# Mutating an antibody Fv against an HxlR family regulator

The target is a bacterial transcriptional regulator of the HxlR family: MAHDESPHDGWHCPAERTLEFLSGKWRPMVIYWLMDGPLRFNALQRRLGGVTHRTLSKTLKEMESDGLLSRRDYGEIPPRVDYSLTEKGRSLRPVLEAMAAWAEAGR

The starting Fv, numbered sequentially along each chain: VH: EVQLVQSGAEVKKPGASVKVSCKASGYTFTDDKMYWVRQAPGQGLEWIGEIWPETGATNFNEKFKSRATLTVDTSTSTAYLELSSLRSEDTAVYYCARGEFFAYWGQGTLVTVSS VL: DIQMTQSPSSLSASVGDRVTITCKASQNIFDLLAWFQQKPGKAPKGLIYSANRLMSGVPSRFSGSGSGTDFTLTISSLQPEDFATYYCQQSFSDYRTFGQGTKVEIK

Folding the sequences together gives this model.
Amino acid sequence: MAHDESPHDGWHCPAERTLEFLSGKWRPMVIYWLMDGPLRFNALQRRLGGVTHRTLSKTLKEMESDGLLSRRDYGEIPPRVDYSLTEKGRSLRPVLEAMAAWAEAGR
Amino acid sequence: EVQLVQSGAEVKKPGASVKVSCKASGYTFTDDKMYWVRQAPGQGLEWIGEIWPETGATNFNEKFKSRATLTVDTSTSTAYLELSSLRSEDTAVYYCARGEFFAYWGQGTLVTVSS
Amino acid sequence: DIQMTQSPSSLSASVGDRVTITCKASQNIFDLLAWFQQKPGKAPKGLIYSANRLMSGVPSRFSGSGSGTDFTLTISSLQPEDFATYYCQQSFSDYRTFGQGTKVEIK
């Protein structure tokens, strides 16, 4: 009988980790729209619809910090900064597809 | 190449309305937001609001929300700012700007409100 | 909403001087800060975006630094054409908020 000597690391469902990356309404939708290639901020905002500028700013910064996307500055005139999925972010495609399939089947 | 050309100076009395135009060229007008900024004489820059030309959706600085109207005419690639119930403190140069980083600005439109 | 405070409000400098202008945000805006230059009777002109990215065609004597709440614009060797008013702008929130401006004058 093993007692927990280190209570800080209690049981963790692996899916909990995934949910941390996909939390909230907008993170999955950002990943969805970036699957087809990089987009600049305003283009993402337009595609998402209904997201406020502040919410999108915060969401993209959090996702960048989590390593799911990166910014690329093309050094163009006018300046253009795109967001694109990292390899880690793109690896979430099967997870999003499973979520969509479940929702479509259940509705 | 990208150009934003604004309508000419206006002189208005308190209580009137003014409509400033901003004609865009050199890019696909519906691809990005148009922003409006003003600057009172000797003062700093003040953001008024923004409009999506494709949908007409707007977002305003709360200060202006009750008096400002933003519209577009996509057939002429022209954005409009209308400001109603003018007061003397509305005397300013009004600018349109475009791009996520405000890379393009109109030349400005002086609106003078005086009795 | 997010207040942007510039310091100083004005300064006098000579050609060749190093000039530093600061901008403080009332809350974390990450690196979502831009700098603009405005000469009398002209529209503002962008200098820096994303806190430290130089716009194309802007001389390399201009540089930006900072993140979070504290930002700096530096002109390493002031030139005659640099006498102007400088504004910072945040683009994190639903509003775009400008600092009150810093006028750089000939000493």
């Amino acid at each position: 009988m093993a007692h927990d000597e280190s209570p800080h690391d209690g049981w963790h469902c692996p899916a909990e980790r995934t949910l941390e990356f996909l939390s909230g309404k907008w993170r999955p939708m950002v990943i969805y729209w970036l699957m087809d290639g990089p987009l600049r901020f305003n283009a993402l905002q337009r595609r998402l619809g209904g997201v406020t500028h502040r919410t999108l700013s915060k969401t993209l910064k959090e996702m960048e910090s989590d390593g799911l996307l990166s910014r690329r500055d093309y050094g163009e005139i006018p300046p253009r900064v795109d967001y694109s999925l990292t390899e880690k972010g793109r690896s979430l495609r099967p997870v999003l597809e499973a979520m969509a399939a479940w929702a479509e089947a259940g509705r | 190449e990208v150009q934003l050309v604004q309508s000419g100076a206006e002189v208005k009395k308190p209580g009137a309305s003014v409509k400033v135009s901003c004609k865009a060229s050199g890019y696909t007008f519906t691809d990005d937001k148009m922003y409006w900024v003003r600057q009172a004489p000797g003062q700093g820059l003040e953001w008024i609001g923004e409009i999506w030309p494709e949908t007409g959706a707007t977002n305003f600085n709360e200060k202006f929300k009750s008096r400002a109207t933003l519209t577009v005419d996509t057939s002429t690639s022209t954005a409009y700012l209308e400001l109603s119930s003018l007061r003397s403190e509305d005397t300013a140069v009004y600018y349109c700007a475009r791009g996520e980083f405000f890379a393009y600005w109109g030349q400005g439109t002086l609106v003078t409100v005086s009795s | 909403d997010i207040q942007m405070t510039q310091s100083p409000s004005s300064l006098s400098a000579s050609v060749g001087d190093r000039v530093t202008i600061t901008c403080k945000a009332s809350q974390n805006i990450f690196d979502l800060l831009a700098w603009f230059q405005q000469k009398p009777g002209k529209a503002p002109k962008g200098l820096i975006y994303s806190a430290n990215r130089l716009m194309s065609g802007v001389p390399s004597r201009f540089s930006g630094s900072g993140s979070g709440t504290d930002f700096t614009l530096t002109i390493s060797s002031l030139q005659p054409e640099d006498f102007a008013t400088y504004y910072c702008q945040q683009s994190f929130s639903d509003y775009r908020t400008f600092g009150q401006g810093t006028k750089v004058e000939i000493k």

Every structure here, and every gain or loss in binding, is a computational estimate rather than a measurement.

## The light-chain loops at target Arg54 and Lys61

The first trial is light-chain S93W in CDR-L3, which behaves in the prediction as a severely compromised binder. Ser93 only grazes target His53 and Arg54, and with tryptophan there the Fv cannot be reliably placed. The large ring may not fit.

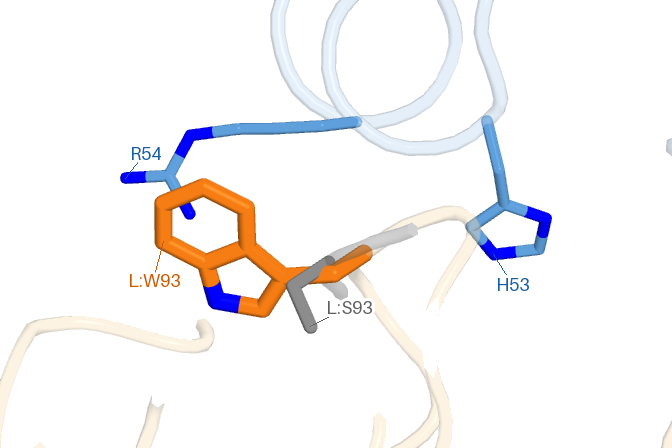
Light-chain S93W overlaid on the earlier pose near target His53 and Arg54, with the old side chain gray, the new one orange and target residues blue. Dashes in these pictures mark polar contacts in a single prediction; only those that persist from model to model count as bonds in the text.

With light-chain D31W (CDR-L1) and S56M (CDR-L2), the Fv is predicted to bind far less tightly. Originally, Asp31 forms salt bridges with target Lys61 and Arg71, while Ser56 rests against target Ile77. No dependable pose emerges. Losing two salt bridges is a plausible cause, but neither mutation is tested alone.

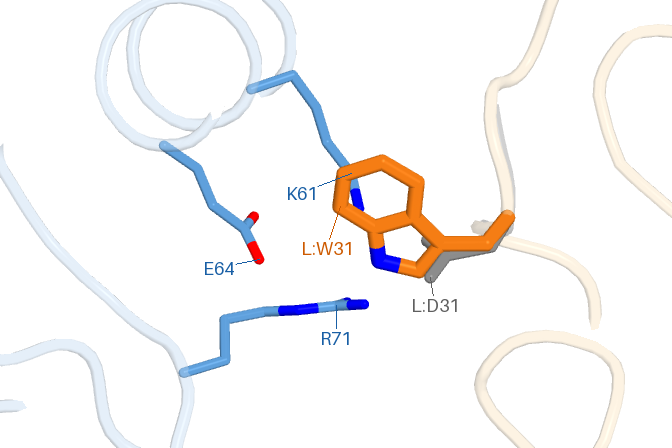
Light-chain D31W overlaid on the earlier pose near target Lys61, Glu64 and Arg71.

## Around target Asn42 and Pro78

Under heavy-chain E54L (CDR-H2) and E100D (CDR-H3), the modelled interface becomes much weaker. Leucine gives up Glu54's salt bridge to target Arg46. Asp100 retains the bridge to target Arg40 and still bonds to target Asn42, but loses Glu100's packing and backbone hydrogen bond at target Phe41, presumably because it is a carbon shorter. A new hydrogen bond from light-chain Ser50 to target Arg71 does not compensate.

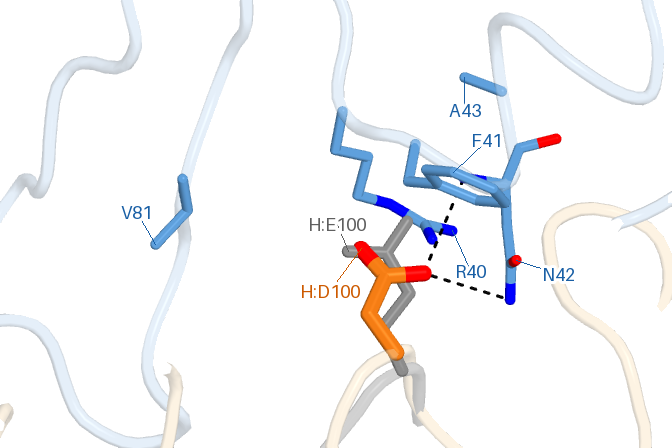
Heavy-chain E100D with target Arg40, Phe41 and Asn42.

According to the prediction, heavy-chain Y104L (CDR-H3) with light-chain D94N (CDR-L3) binds far worse than the best design so far. Tyr104 lies against target Pro78, and Asp94 hydrogen-bonds to the backbone of target His53 and Arg54. The variant's placement is uncertain. Aromatic rings suit proline and carboxylates suit backbone NH groups, so either loss could matter.

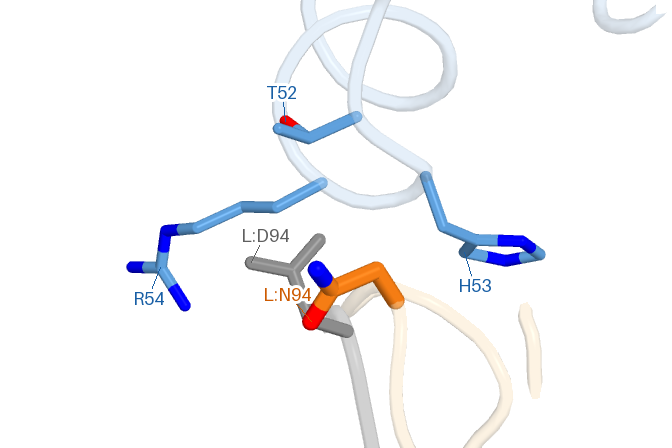
Light-chain D94N overlaid on the earlier pose near target Thr52, His53 and Arg54.

Heavy-chain K33F, in CDR-H1, is expected to give a poorer binder. Lys33 touches target Asn42 and hydrogen-bonds to target Gln45, whereas phenylalanine touches both without the bond. Although the light chain gains contacts with target Thr52 and His53, this polar spot seems to prefer a hydrogen-bond donor.

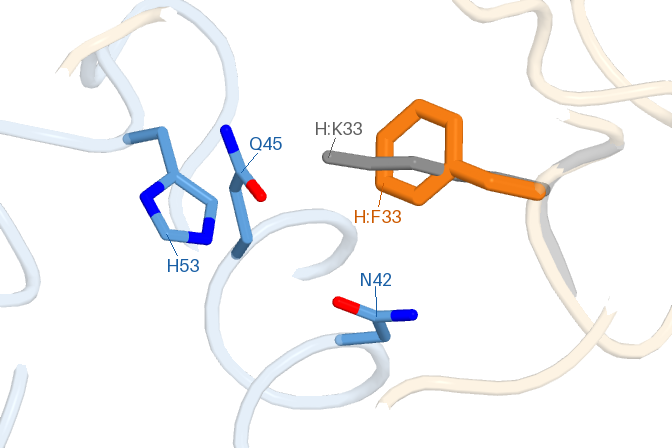
Heavy-chain K33F with target Asn42, Gln45 and His53.

Under heavy-chain A103D (CDR-H3) plus light-chain F30Y (CDR-L1), the computed interaction is strongly disfavoured. Asp103 sits more closely against target Pro78 and Pro79 than alanine does, possibly burying a charge without a partner. Tyr30 keeps the contact with target Lys61. Elsewhere, light-chain Arg53 loses its salt bridge to target Asp73 and approaches the like-charged target Arg71, while heavy-chain Lys33 comes off target Asn42.

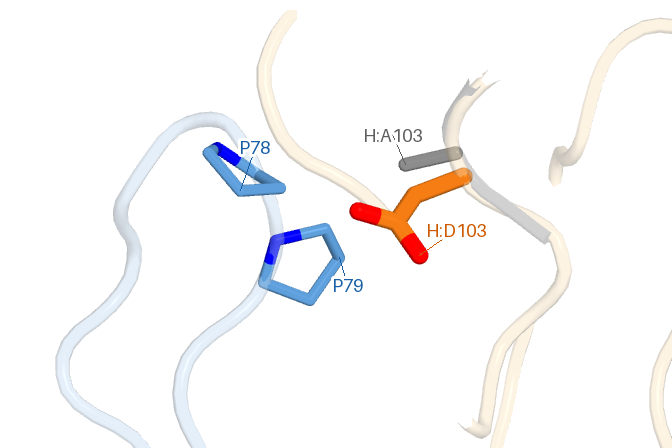
Heavy-chain A103D with target Pro78 and Pro79.

## The light-chain framework and CDR-L3

The variant combining light-chain Y49S, in the framework, with light-chain S93R is modelled as a badly compromised binder. Tyr49 hydrogen-bonds to target Asp73 and covers target Asp73, Pro79 and Val81. Serine is probably too small for that job, and Arg93 could repel target Arg54, but there is no trustworthy pose to check either idea against.

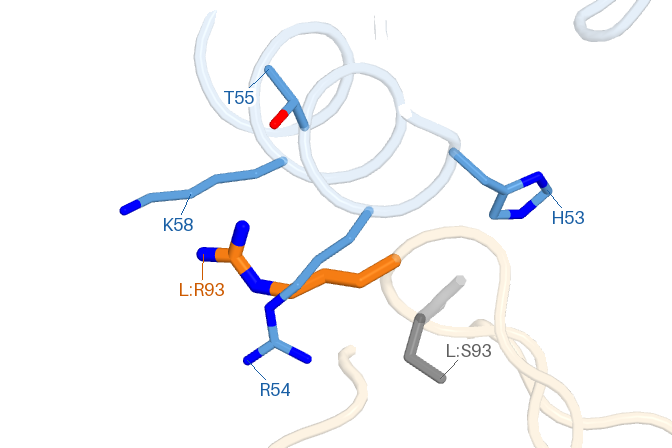
Light-chain S93R overlaid on the earlier pose near target His53, Arg54 and Lys58.

With light-chain F92W in CDR-L3, predicted binding is less tight. Both rings contact target Ser57 and Lys58, and the backbone hydrogen bond to Ser57 survives, but tryptophan trades target Arg54 for Lys61. Light-chain Gln27 and Leu32 lose their respective contacts with those two residues, suggesting that the larger ring disturbs its neighbours.

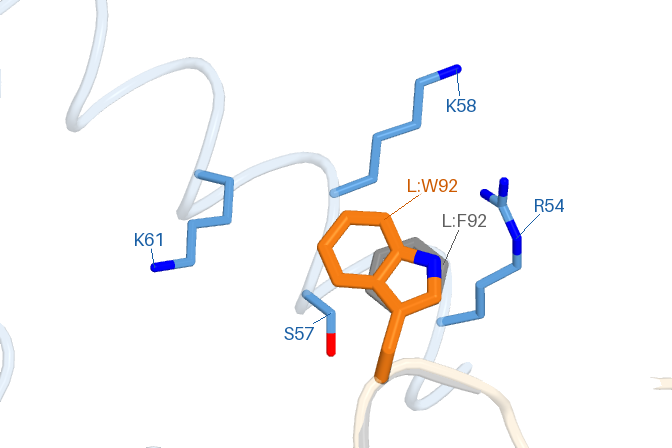
Light-chain F92W with target Arg54, Ser57, Lys58 and Lys61.

Under light-chain Y49L alone, the interface is expected to become much weaker. The Fv finds no convincing placement. Leucine is hydrophobic, but it lacks both the hydroxyl that reaches target Asp73 and the flat ring over target Pro79 and Val81, which may explain the loss.

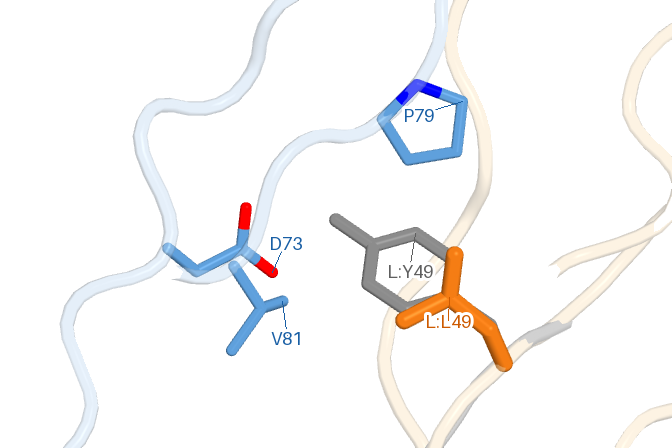
Light-chain Y49L overlaid on the earlier pose near target Asp73, Pro79 and Val81.

The prediction has light-chain D31S plus D94P binding far worse than the best design so far, still the starting Fv. The pose is unresolved. Serine removes the charge facing target Lys61 and Arg71, while proline removes the carboxylate beside target His53 and Arg54 and may also reshape CDR-L3.

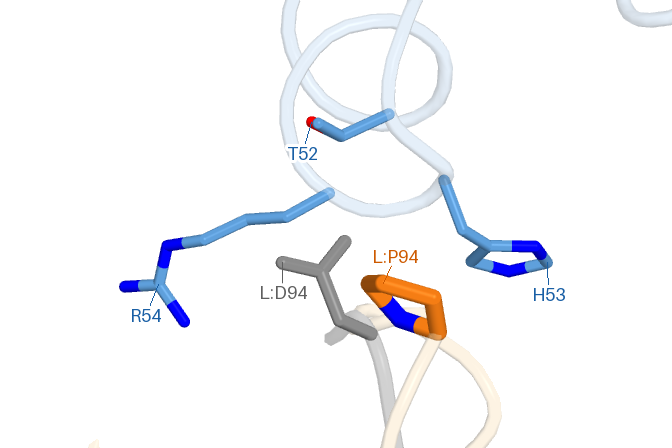
Light-chain D94P overlaid on the earlier pose near target Thr52, His53 and Arg54.

Light-chain S93D is computed to be a better binder than the best design so far. Where serine hardly reaches the target, aspartate forms a salt bridge with target Arg54. A small acid apparently suits this basic spot, consistent with the earlier trials containing bulky tryptophan and positive arginine. S93D is carried forward.

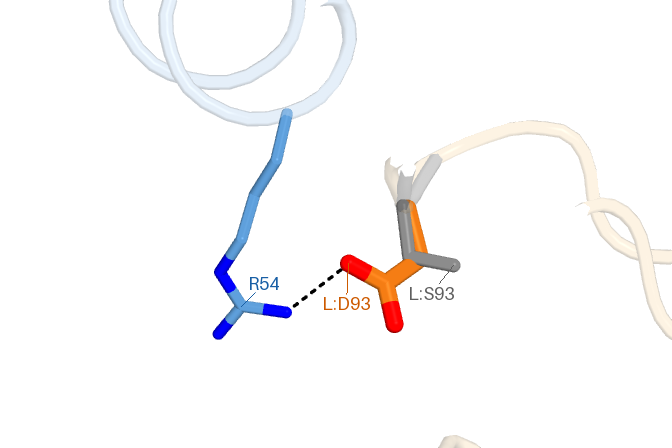
Light-chain S93D with target Arg54.

When light-chain Y49L and F92W are added to that design, the predicted interaction is disfavoured. Leu49 keeps only target Pro79, losing Asp73 and Val81. Trp92 again leaves target Arg54, and light-chain Leu32 again loses target Lys61, though light-chain Ser56 gains a hydrogen bond to the backbone of target Gly75. The drop is milder than for Y49L alone, but this trial also carries S93D, so it does not show a rescue by tryptophan.

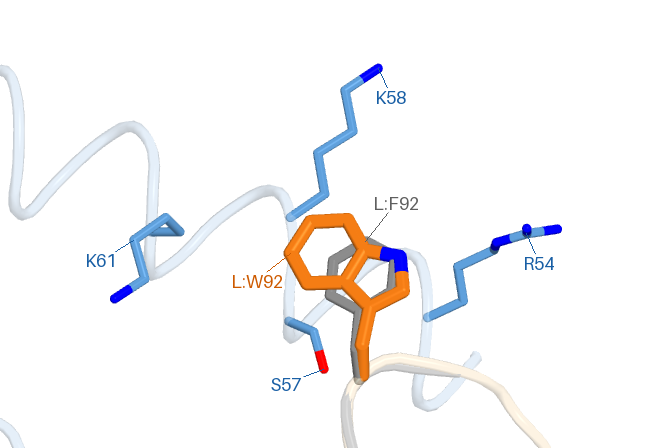
Light-chain F92W with target Arg54, Ser57, Lys58 and Lys61.

## CDR-H1 at target Arg40

Heavy-chain D32K (CDR-H1) with Y104G behaves in the model as a greatly compromised binder. Asp32 makes a salt bridge with target Arg40 and a hydrogen bond with target Asn42. Lysine would put like charges together, and glycine removes the ring against target Pro78. Without a reliable pose, both explanations remain inferences.

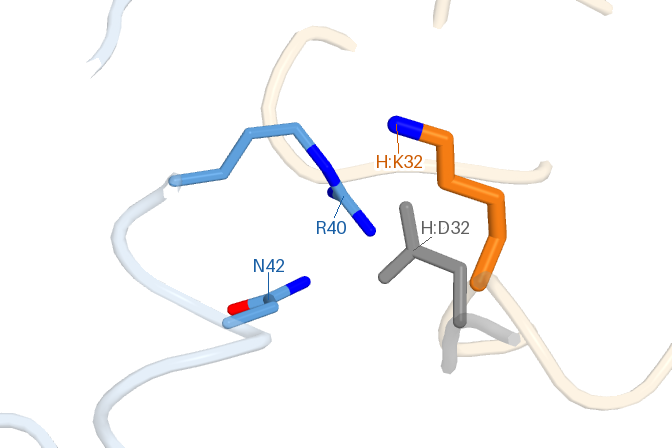
Heavy-chain D32K overlaid on the earlier pose near target Arg40 and Asn42.

With heavy-chain T30E and D32E, both in CDR-H1, the Fv is expected to bind less tightly. Position 30 keeps its backbone hydrogen bond to target Arg46, and Glu32 still pairs with target Arg40. However, target Asn42 loses its contacts with heavy-chain positions 32, 33 and 35. The longer acid at 32 may upset this network, though the trial does not isolate it.

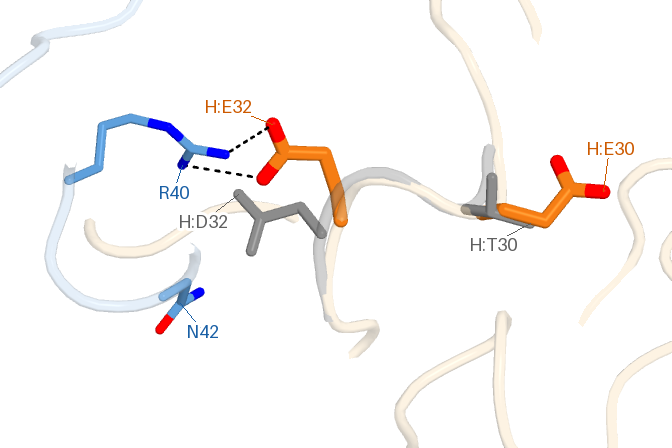
Heavy-chain D32E and T30E with target Arg40 and Asn42.

## The light chain around target Arg71

Under light-chain S50E and S56A, both in CDR-L2, the predicted interface becomes stronger. Ser50 merely brushes target Arg71, whereas Glu50 forms a salt bridge with it and lies against target Val81. Ala56 keeps serine's contact with target Ile77. Heavy-chain Ala103 also settles against target Pro78, although light-chain Arg53 ends up near the positive target Arg71. The new salt bridge may contribute, but the two mutations are untested separately. Both are carried forward.

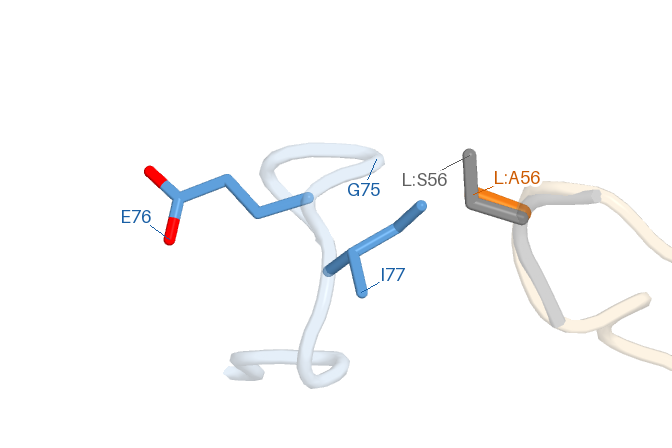
Light-chain S56A with target Gly75, Glu76 and Ile77.

According to the prediction, heavy-chain Y104F with light-chain D31T binds much worse than the best design so far. Phe104 still meets target Pro78, but Thr31 replaces the salt bridges to target Lys61 and Arg71 with a hydrogen bond to Lys61. Light-chain Arg53 also loses its packing against target Asp73. The contacts point toward the lost charge, without ruling out a role for the tyrosine hydroxyl.

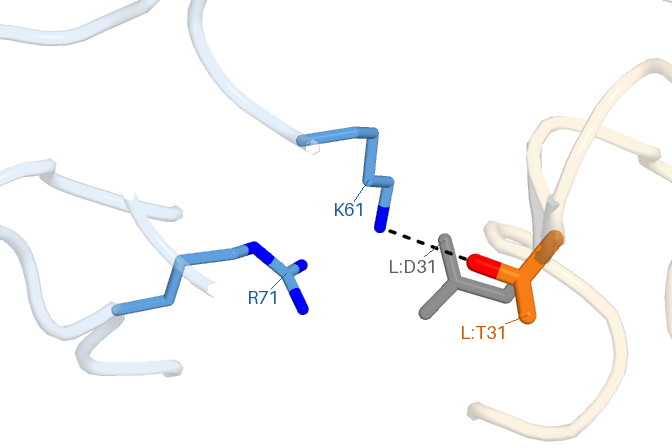
Light-chain D31T with target Lys61 and Arg71.

## The interface as a whole

The best design overall carries light-chain S50E, S56A and S93D. It has a confidently modelled interface and is predicted to bind better than the starting Fv.

Its sequence: VH: EVQLVQSGAEVKKPGASVKVSCKASGYTFTDDKMYWVRQAPGQGLEWIGEIWPETGATNFNEKFKSRATLTVDTSTSTAYLELSSLRSEDTAVYYCARGEFFAYWGQGTLVTVSS VL: DIQMTQSPSSLSASVGDRVTITCKASQNIFDLLAWFQQKPGKAPKGLIYEANRLMAGVPSRFSGSGSGTDFTLTISSLQPEDFATYYCQQSFDDYRTFGQGTKVEIK

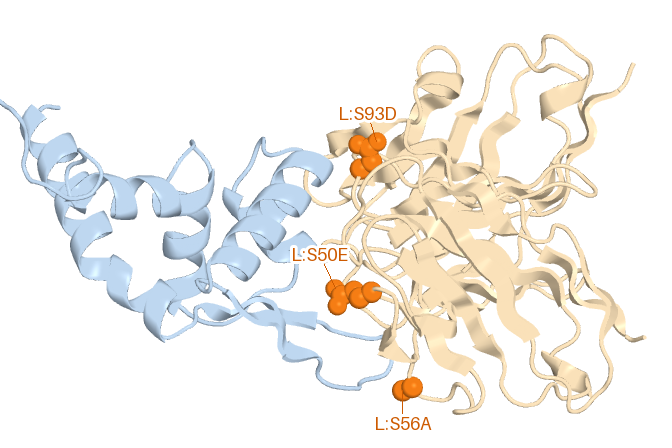
The final complex, with the target pale blue, the binder pale orange and the side chains that differ from the start as orange spheres.

The predictions favour acids placed against this target's basic residues. On the heavy chain, Asp32 and Glu100 meet target Arg40, and Glu54 meets target Arg46. On the light chain, Asp31 meets target Lys61 and Arg71, Glu50 meets target Arg71, and Asp93 meets target Arg54. Only Asp93 has its benefit isolated by a single mutation. Length seems to matter too, since both trials that exchange aspartate and glutamate fare worse, each alongside another mutation.

They also favour keeping the hydrogen bonds from heavy-chain Lys33 to target Gln45, heavy-chain Tyr35 to target Asn42, and light-chain Asp94 to the target backbone. For packing, they prefer tyrosine at light-chain 49, phenylalanine at light-chain 92 and, less certainly, tyrosine at heavy-chain 104.

The predictions argue against tryptophan at light-chain 92 or 93 and against shrinking light-chain Tyr49. More tentatively, they discourage neutralising light-chain Asp31, setting positive charges beside the target's arginines, or placing an acid against target Pro78 and Pro79.